# Designing a minibinder for an MXAN-0049 domain protein

The target is the Immunity MXAN-0049 protein domain-containing protein from Flavobacteriaceae.

Target sequence: MKQKAFILKRSKDAWGHIDFMKNQEGAIHVPFEGDDYIRLNTMDIKIVDFPFQICFASDFSIIPMIDYPHNDLNLDILSQKMLSVFKDLDDFKYNEIPVIMFDHKEMEAYHIEQGELLEDLQRRNEDYIAIQLLDYTDVFDRENSEYEEDFLDPDEVGDIDKLVLKWPKKGFPPLFRLDESATKLFVSEQAKNALEAANIKGCEFEEVEVSG

Starting binder sequence: MSPKAQEVKGIVHELIEILMAQAEKYGDTALYNKLDNMRDKLPEVTELDVLEEVKMKIIRKQQYLHEKYIA

Computed backbone of the complex, before any changes:
């Protein structure tokens, strides 16, 4: 029986209400001297260890109620609870990127804006992790999808006007990406149901057409 | 072009150059030439969502290169 798949999105609950940046982010990167956005955006993590946690500011009155927070680095930050739901369903390949959150109100009270000064703060939250998913699944249906060639690389899929996935023989993985649309994160119907059953907060699911 | 799009374009440009150096080091001429062409076209891309997608796809090419030549 063909299973459904969904695009995993952040719901409006995943957005914090942090006035200090007017963007209502769930978590805001706190720069640390020596931070390198290239390093944060590359797959060199396994070769070049992250020697420290990536620091974020969040609103501690809100963040404990959000398992899938929006953030200004566009990392896949999950609560440990949310990650455990996926891990209980199947094995998948990913890199862990350590994350620590600090209370933005404490930071403001002590006028702390840089990571090197965070050592004096008392309120810390390590219940979150960033992941870099390595399991890309070959399920883009080129015959039934409608798309344009990528402008930068004509061998690649560019803008997708209609997204259709092929039903794979063994079913969809709980959590996966497509090479054809790498910014989208997908979940199986089984994973969606498990996240809902575990009362995971901050997720929204958009059903994707499945062929086959 | 928005300030965020300018930031992401800068990251994409840096990633392309890093990956071109790696492709040259390993003698992967096809990948090198593809990346060089992408670099030449990058100035024409202005939309943030397009730049974010390109960033992710370049990260995937780095994963491929790592698995092929290093692992």
């Amino acid at each position: 029986m063909k299973q459904k798949a969904f695009i995993l999105k952040r719901s409006k609950d995943a957005w914090g209400h942090i006035d200090f940046m007017k963007n209502q982010e769930g978590a805001i990167h706190v720069p640390f001297e020596g931070d390198d956005y290239i390093r944060l955006n590359t797959m060199d993590i396994k070769i070049v260890d992250f020697p420290f946690q990536i620091c974020f500011a969040s609103d501690f009155s809100i963040i404990p109620m959000i398992d899938y927070p929006h953030n200004d680095l566009n990392l896949d930050i999950l609560s440990q609870k949310m990650l455990s739901v996926f891990k209980d369903l199947d094995d998948f390949k990913y890199n862990e990127i350590p994350v620590i959150m600090f209370d933005h109100k404490e930071m403001e009270a002590y006028h702390i804006e840089q990571g090197e000064l965070l050592e004096d703060l008392q309120r810390r939250n390590e219940d979150y992790i960033a992941i870099q998913l390595l399991d890309y699944t070959d399920v883009f249906d080129r015959e039934n999808s409608e798309y344009e060639e990528d402008f930068l690389d004509p061998d690649e899929v560019g803008d997708i006007d209609k997204l259709v996935l092929k039903w794979p023989k063994k079913g969809f993985p709980p959590l996966f990406r497509l090479d054809e649309s790498a910014t989208k994160l997908f979940v199986s119907e089984q994973a969606k149901n498990a996240l809902e059953a575990a009362n995971i907060k901050g997720c929204e699911f958009e059903e994707v057409e499945v062929s086959g | 072009m928005s300030p965020k799009a300018q930031e992401v374009k800068g990251i994409v440009h840096e990633l392309i150059e890093i990956l071109m150096a790696q492709a040259e080091k390993y003698g992967d001429t096809a990948l090198y030439n593809k990346l060089d062409n992408m670099r030449d076209k990058l100035p024409e891309v202005t939309e943030l969502d397009v730049l974010e997608e390109v960033k992710m796809k370049i990260i995937r090419k780095q994963q491929y290169l790592h698995e092929k030549y290093i692992a």

All structures here are computer models, and the effects on binding are predicted from them rather than measured.

## Helix 3 and its neighbors

What happens when the first variant changes binder glutamate 53 to asparagine and isoleucine 59 to valine? Glu53 lies against target Ser181, Ala182 and Thr183, hydrogen bonding to the latter two, while Ile59 rests on target Asn41.

Prediction: The modelled interaction gets weaker, so the starting sequence remains the working design, which is replaced only when a variant improves on it. Val59 still meets Asn41, but Asn53 merely touches Thr183. The lost hydrogen bonds are the likelier cause, though neither mutation is tested alone.

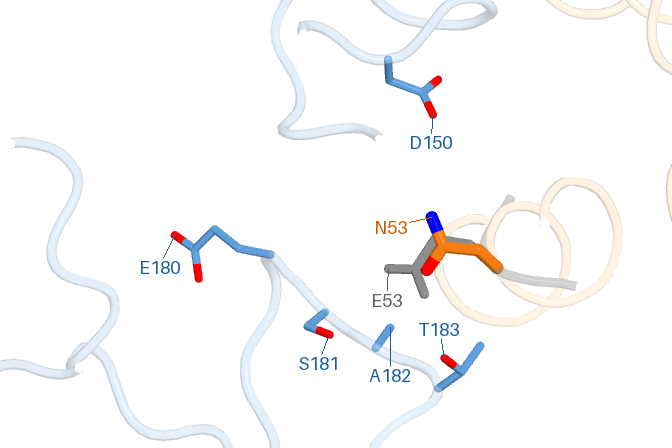
Glutamate 53 to asparagine, with the old side chain gray, the new one orange, and target residues including Ser181, Ala182 and Thr183 blue. The close-ups each come from a single predicted structure, whose polar contacts are dashed; the text counts only contacts that most of the models share.

How does the binder respond to glutamate 14 to aspartate with isoleucine 59 to leucine? Glu14, on helix 1, touches target Ile38, and Ile59 touches target Asn41.

Prediction: Computed binding is about the same, and neither mutation is kept. The shorter Asp14 has no stable partner, and Leu59 shifts to target Thr42, suggesting some latitude in these contacts.

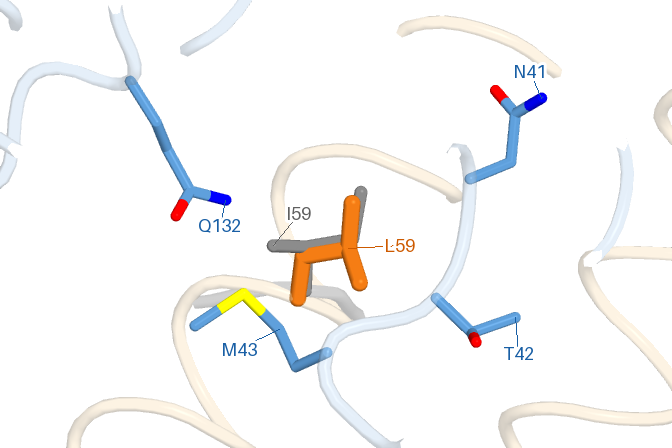
Isoleucine 59 to leucine, near target Asn41, Thr42, Met43 and Gln132.

What follows from changing binder lysine 55 to arginine and lysine 57 to alanine? Lys55 leans on target Asn41, and Lys57 hydrogen bonds to the backbone of target Val157.

Prediction: There is a large predicted loss, and the pair is dropped. The model cannot place this binder reliably, so no contacts are available to explain the result.

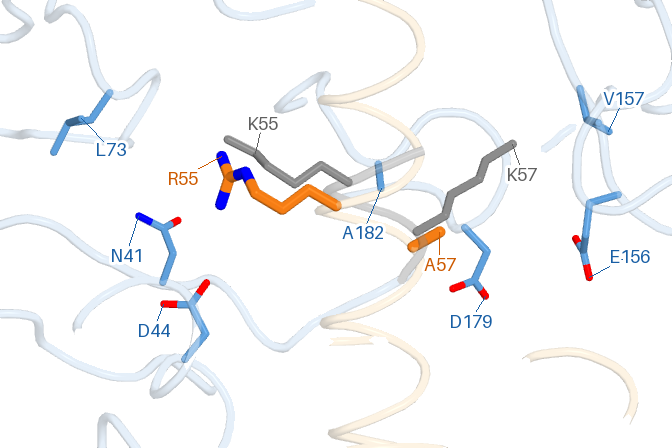
Lysine 55 to arginine and lysine 57 to alanine, among target residues including Asn41, Glu156 and Val157.

On binder helix 2, what is the effect of methionine 38 to alanine with glutamate 44 to serine? Met38 sits against target Leu152, and Glu44 against target Phe151.

Prediction: The calculation disfavors this variant. Ala38 touches both Phe151 and Leu152, while Ser44 loses contact. Binder Lys34 gives up its salt bridge to target Asp155, and binder Lys41 its backbone hydrogen bond to Phe151 and its contact with Leu152. The smaller side chains may let this target loop settle differently, and new contacts elsewhere apparently fail to compensate.

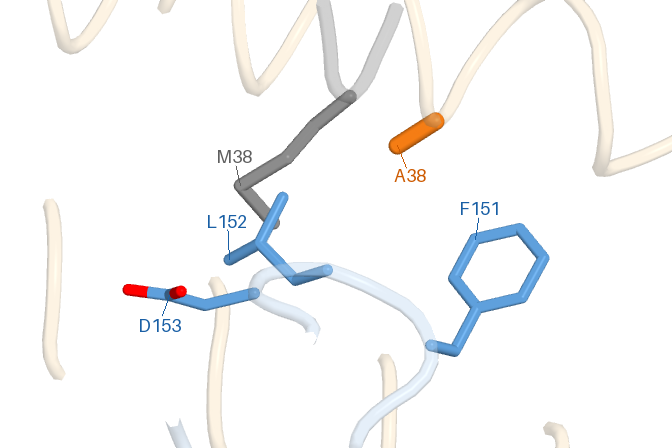
Methionine 38 to alanine, beside target Phe151, Leu152 and Asp153.

What comes of binder methionine 56 to glutamate with glutamine 62 to methionine? Met56 contacts target Arg177, Ala182 and Thr183. Gln62 hydrogen bonds to target Asp44 and the backbone of target Met43.

Prediction: The modelled interaction hardly changes, and the working design stays. Glu56 forms a salt bridge with Arg177 and retains its other neighbors, while Met62 only grazes target Thr42. The new charge pair may offset the missing hydrogen bonds.

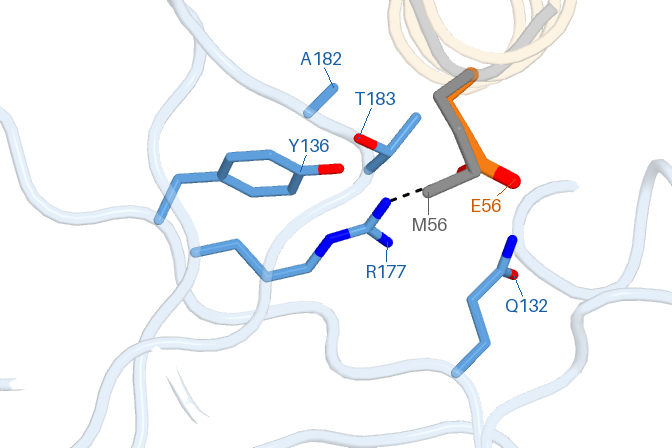
Methionine 56 to glutamate, with target residues including Arg177, Ala182 and Thr183.

Binder Tyr64, on helix 3, has no lasting contact with the target. What does tyrosine 64 to lysine do?

Prediction: Predicted binding is stronger, and Lys64 enters the working design. It forms a salt bridge with target Asp179, which already pairs with binder Arg60. A second positive charge beside this acid probably explains the gain, which comes even though binder Lys55 loses contact with target Asn41.

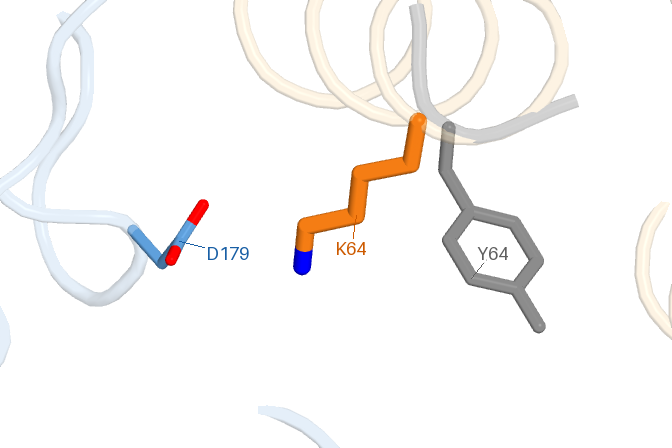
Tyrosine 64 to lysine, next to target Asp179.

## Helices 1 and 2 and the C-terminus

Binder Glu44 lies against target Phe151. How does glutamate 44 to tyrosine fare?

Prediction: By the model, this variant is about as likely to bind as the working design, and it is not adopted. Tyr44 also lies against Phe151, so an aromatic ring seems to add little to what glutamate provides.

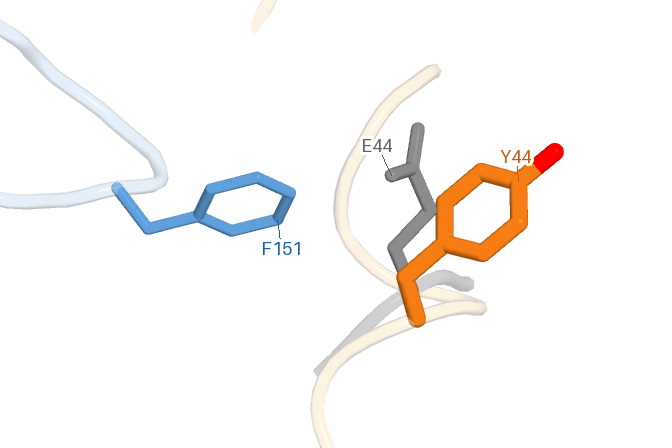
Glutamate 44 to tyrosine, beside target Phe151.

What about alanine 71 to glycine, at the binder's C-terminus, where the alanine has no regular target partner?

Prediction: Computed binding holds level, and Ala71 stays. Gly71 has no partner either, so the missing methyl group probably lies too far from the interface to matter.

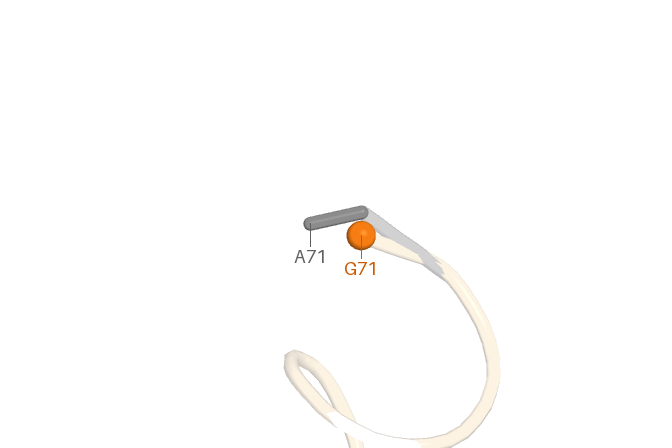
Alanine 71 to glycine, with no target residue near enough to draw.

How do lysine 4 to isoleucine and isoleucine 11 to tyrosine play out on binder helix 1? Lys4 hydrogen bonds to the backbone of target Asp72, and Ile11 nestles against target Tyr37 and Ile38.

Prediction: The pair brings a predicted loss and is discarded. Ile4, whose side chain cannot hydrogen bond, loses contact. Tyr11 meets target Ile38 and Arg39, and binder Met56 parts from target Arg177. The missing bond, the bulkier ring or both could be responsible.

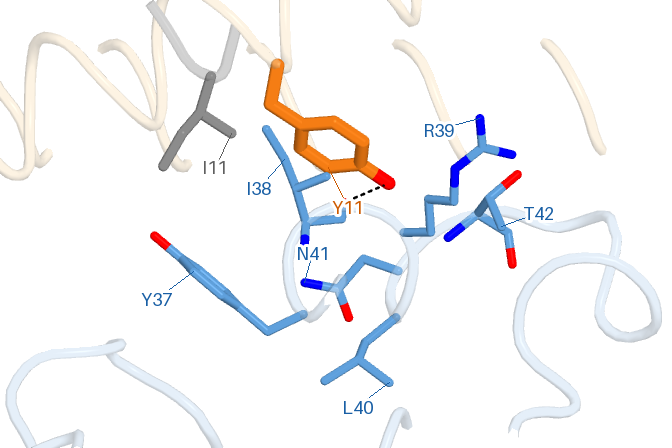
Isoleucine 11 to tyrosine, along the target stretch from Tyr37 to Thr42.

What results from binder lysine 34 to tyrosine with lysine 64 to alanine? Lys34 forms salt bridges with target Asp153 and Asp155, as Lys64 does with target Asp179.

Prediction: Predicted binding is far weaker, so both lysines stay. Neither replacement holds on to the target. Binder Lys61 also loses its bridge to Asp153, and binder Val45 and Val54 leave target Leu152. Removing positive charge opposite two acidic patches plausibly loosens the surrounding interface too.

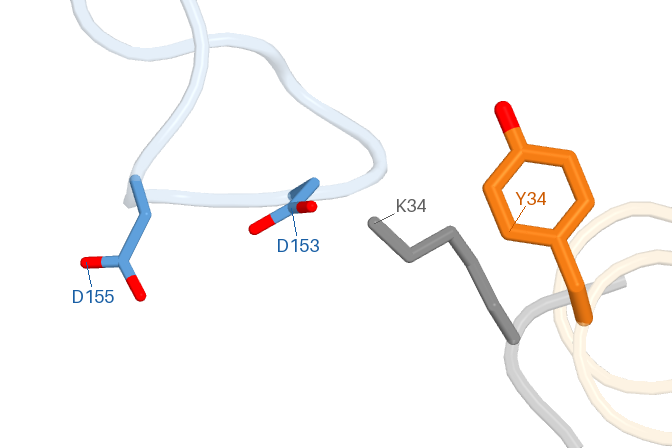
Lysine 34 to tyrosine, near target Asp153 and Asp155.

Binder Glu14 touches target Ile38, and binder Glu44 touches target Phe151. What is the outcome of glutamate 14 to glutamine with glutamate 44 to lysine?

Prediction: The calculation shows no clear preference, and the working design is unchanged. Gln14 and Lys44 keep the same partners, although binder Ile11 slips off Ile38. These two contacts appear to depend little on charge.

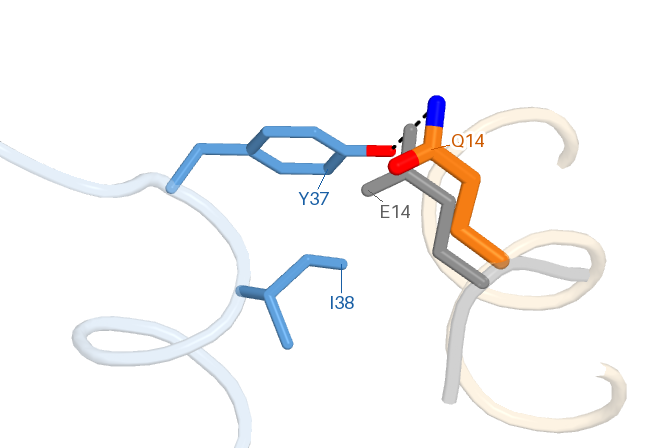
Glutamate 14 to glutamine, beside target Tyr37 and Ile38.

## Around target Thr42 and Leu152

What happens with binder glutamate 24 to lysine and glutamine 62 to phenylalanine? Glu24 has no settled target contact. In the working design, Gln62 touches target Thr42 and Met43 and hydrogen bonds to the Met43 backbone.

Prediction: The modelled interaction gets stronger, and both mutations are carried forward. Phe62 rests on Thr42 without the hydrogen bond, while Lys24 has no partner. Binder Ile18 now reaches Thr42 and binder Glu52 hydrogen bonds to target Asn74, although binder Glu14 approaches the like-charged target Asp35. Added nonpolar packing may help, as may a more positive binder facing an acidic target, but the two effects cannot be separated.

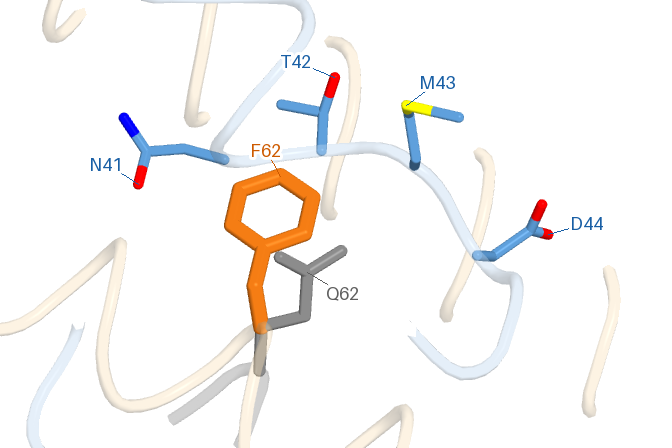
Glutamine 62 to phenylalanine, with target Asn41, Thr42, Met43 and Asp44.

How does a variant with binder aspartate 40 to alanine and valine 54 to alanine compare? Asp40 makes no consistent contact, while Val54 sits against target Leu152.

Prediction: It is more likely to bind, by the model, and both alanines join the working design. Ala40 has no partner, and Ala54 only brushes Leu152. Binder Met38 gains contact with target Asp153 and binder Glu14 moves away from target Asp35, while binder Lys57 and His66 give up some contact. Shedding negative charge or having alanines that stabilize the helices could help, but the contacts offer no clear explanation.

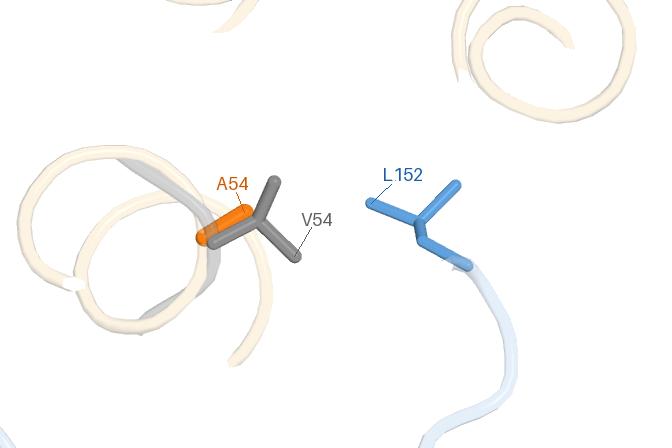
Valine 54 to alanine, beside target Leu152.

## The binder's periphery and the target's Thr183 loop

Binder Glu17, on helix 1, does not steadily engage the target. What does glutamate 17 to threonine do?

Prediction: Predicted binding is essentially unchanged, and the mutation is left behind. Thr17 is equally unengaged, which fits a position outside the interface.

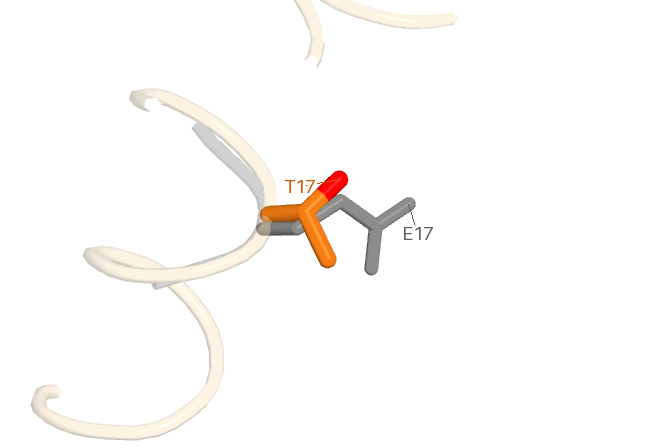
Glutamate 17 to threonine, with no target residue within drawing range.

What if glutamate 17 to threonine is combined with glutamate 67 to lysine? Neither binder glutamate has a stable target partner.

Prediction: The modelled interaction stays much the same, and neither mutation is retained. The new residues find no partners, though binder Gln22 gains a hydrogen bond to the backbone of target Thr42. Making the binder more positive is apparently not enough in itself.

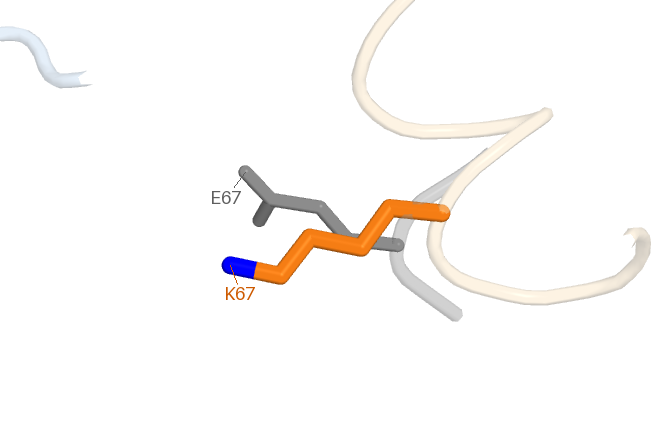
Glutamate 67 to lysine, with no target residue close enough to show.

What is the effect of binder isoleucine 18 to alanine with glutamate 53 to lysine? Ile18 rests on target Thr42. Glu53 touches target Ser181 and hydrogen bonds to the backbone at target Ala182 and Thr183, as well as to the Thr183 side chain.

Prediction: Predicted binding is weaker, and the variant is set aside. Ala18 scarcely reaches Thr42. Lys53 touches Thr183 and forms a salt bridge with target Asp159, but the hydrogen bonds vanish, as does one from binder Lys57 to the backbone of target Glu180. As with the earlier asparagine, this suggests that the loop prefers glutamate's reach and ability to accept hydrogen bonds, although both variants carry a second mutation.

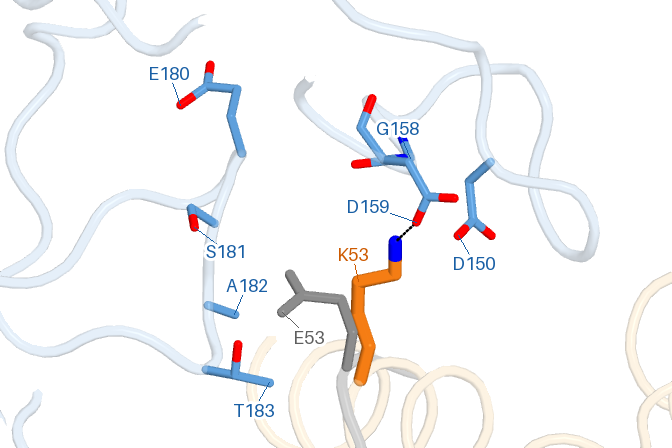
Glutamate 53 to lysine, among target residues including Asp159, Ala182 and Thr183.

How do binder isoleucine 18 to proline and glutamate 52 to valine fare together? Ile18 contacts target Thr42, while Glu52 only skims target Asn74 and Thr183.

Prediction: The calculation strongly disfavors the pair, and it is dropped. Val52 skims the same residues, but Pro18 loses contact and binder Met38 leaves target Asp153. Proline lacks the backbone hydrogen needed within a helix, so distortion of helix 1 is a plausible cause, though valine may contribute.

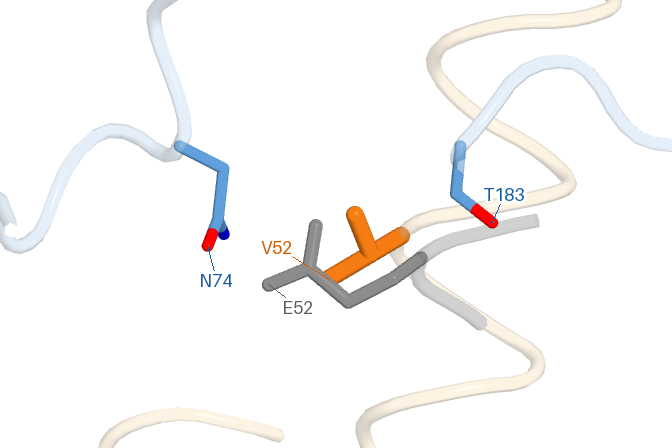
Glutamate 52 to valine, near target Asn74 and Thr183.

Binder Gln6 has no persistent contact with the target. What comes of glutamine 6 to methionine?

Prediction: There is no clear predicted gain or loss, so Gln6 stays. Met6 also finds no partner, and a new hydrogen bond from binder His66 to the backbone of target Asp44 seems to make little difference.

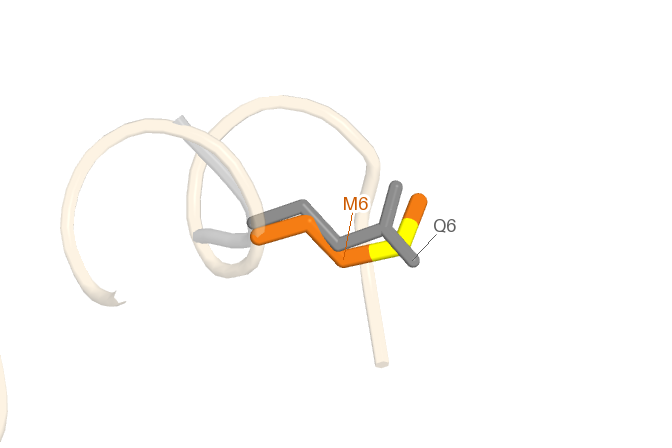
Glutamine 6 to methionine, with no target residue near enough to appear.

## The whole interface

The best design carries glutamate 24 to lysine, aspartate 40 to alanine, valine 54 to alanine, glutamine 62 to phenylalanine and tyrosine 64 to lysine. Its predicted binding is far stronger than that of the starting design, and its interface is modelled with confidence.

Final binder sequence: MSPKAQEVKGIVHELIEILMAQAKKYGDTALYNKLDNMRAKLPEVTELDVLEEAKMKIIRKFQKLHEKYIA

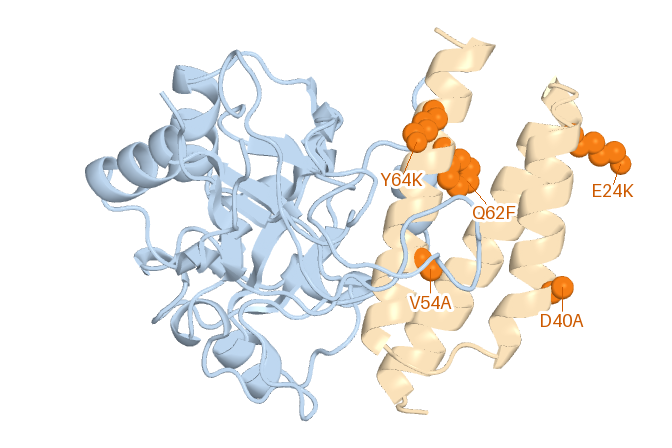
The final complex, with the target pale blue, the binder pale orange, and side chains that differ from the start as orange spheres.

The predictions favor positive side chains placed directly opposite the target's acids: binder Lys34 at target Asp153 and Asp155, binder Lys61 at target Asp153 and Glu156, and binder Arg60 and Lys64 at target Asp179. Lys64 is the only predicted gain traced to a single mutation. The favored designs also keep hydrogen bonds to the target backbone through binder Lys4, Glu53 and Lys57.

Packing completes the modelled interface. Binder Met38, Lys41 and Val45 cover target Phe151 and Leu152, while the binder's nonpolar Ile11, Leu15, Ile18 and Phe62 cover target Ile38 and Thr42. Binder positions 14 and 44 accept several side chains, and alanine suffices at 54.

The calculation disfavors variants that remove the engaged lysines, replace Glu53, shrink Met38 and Glu44 together or put proline in helix 1, although each warning rests on paired mutations. Changes confined to positions that stay out of contact make little predicted difference.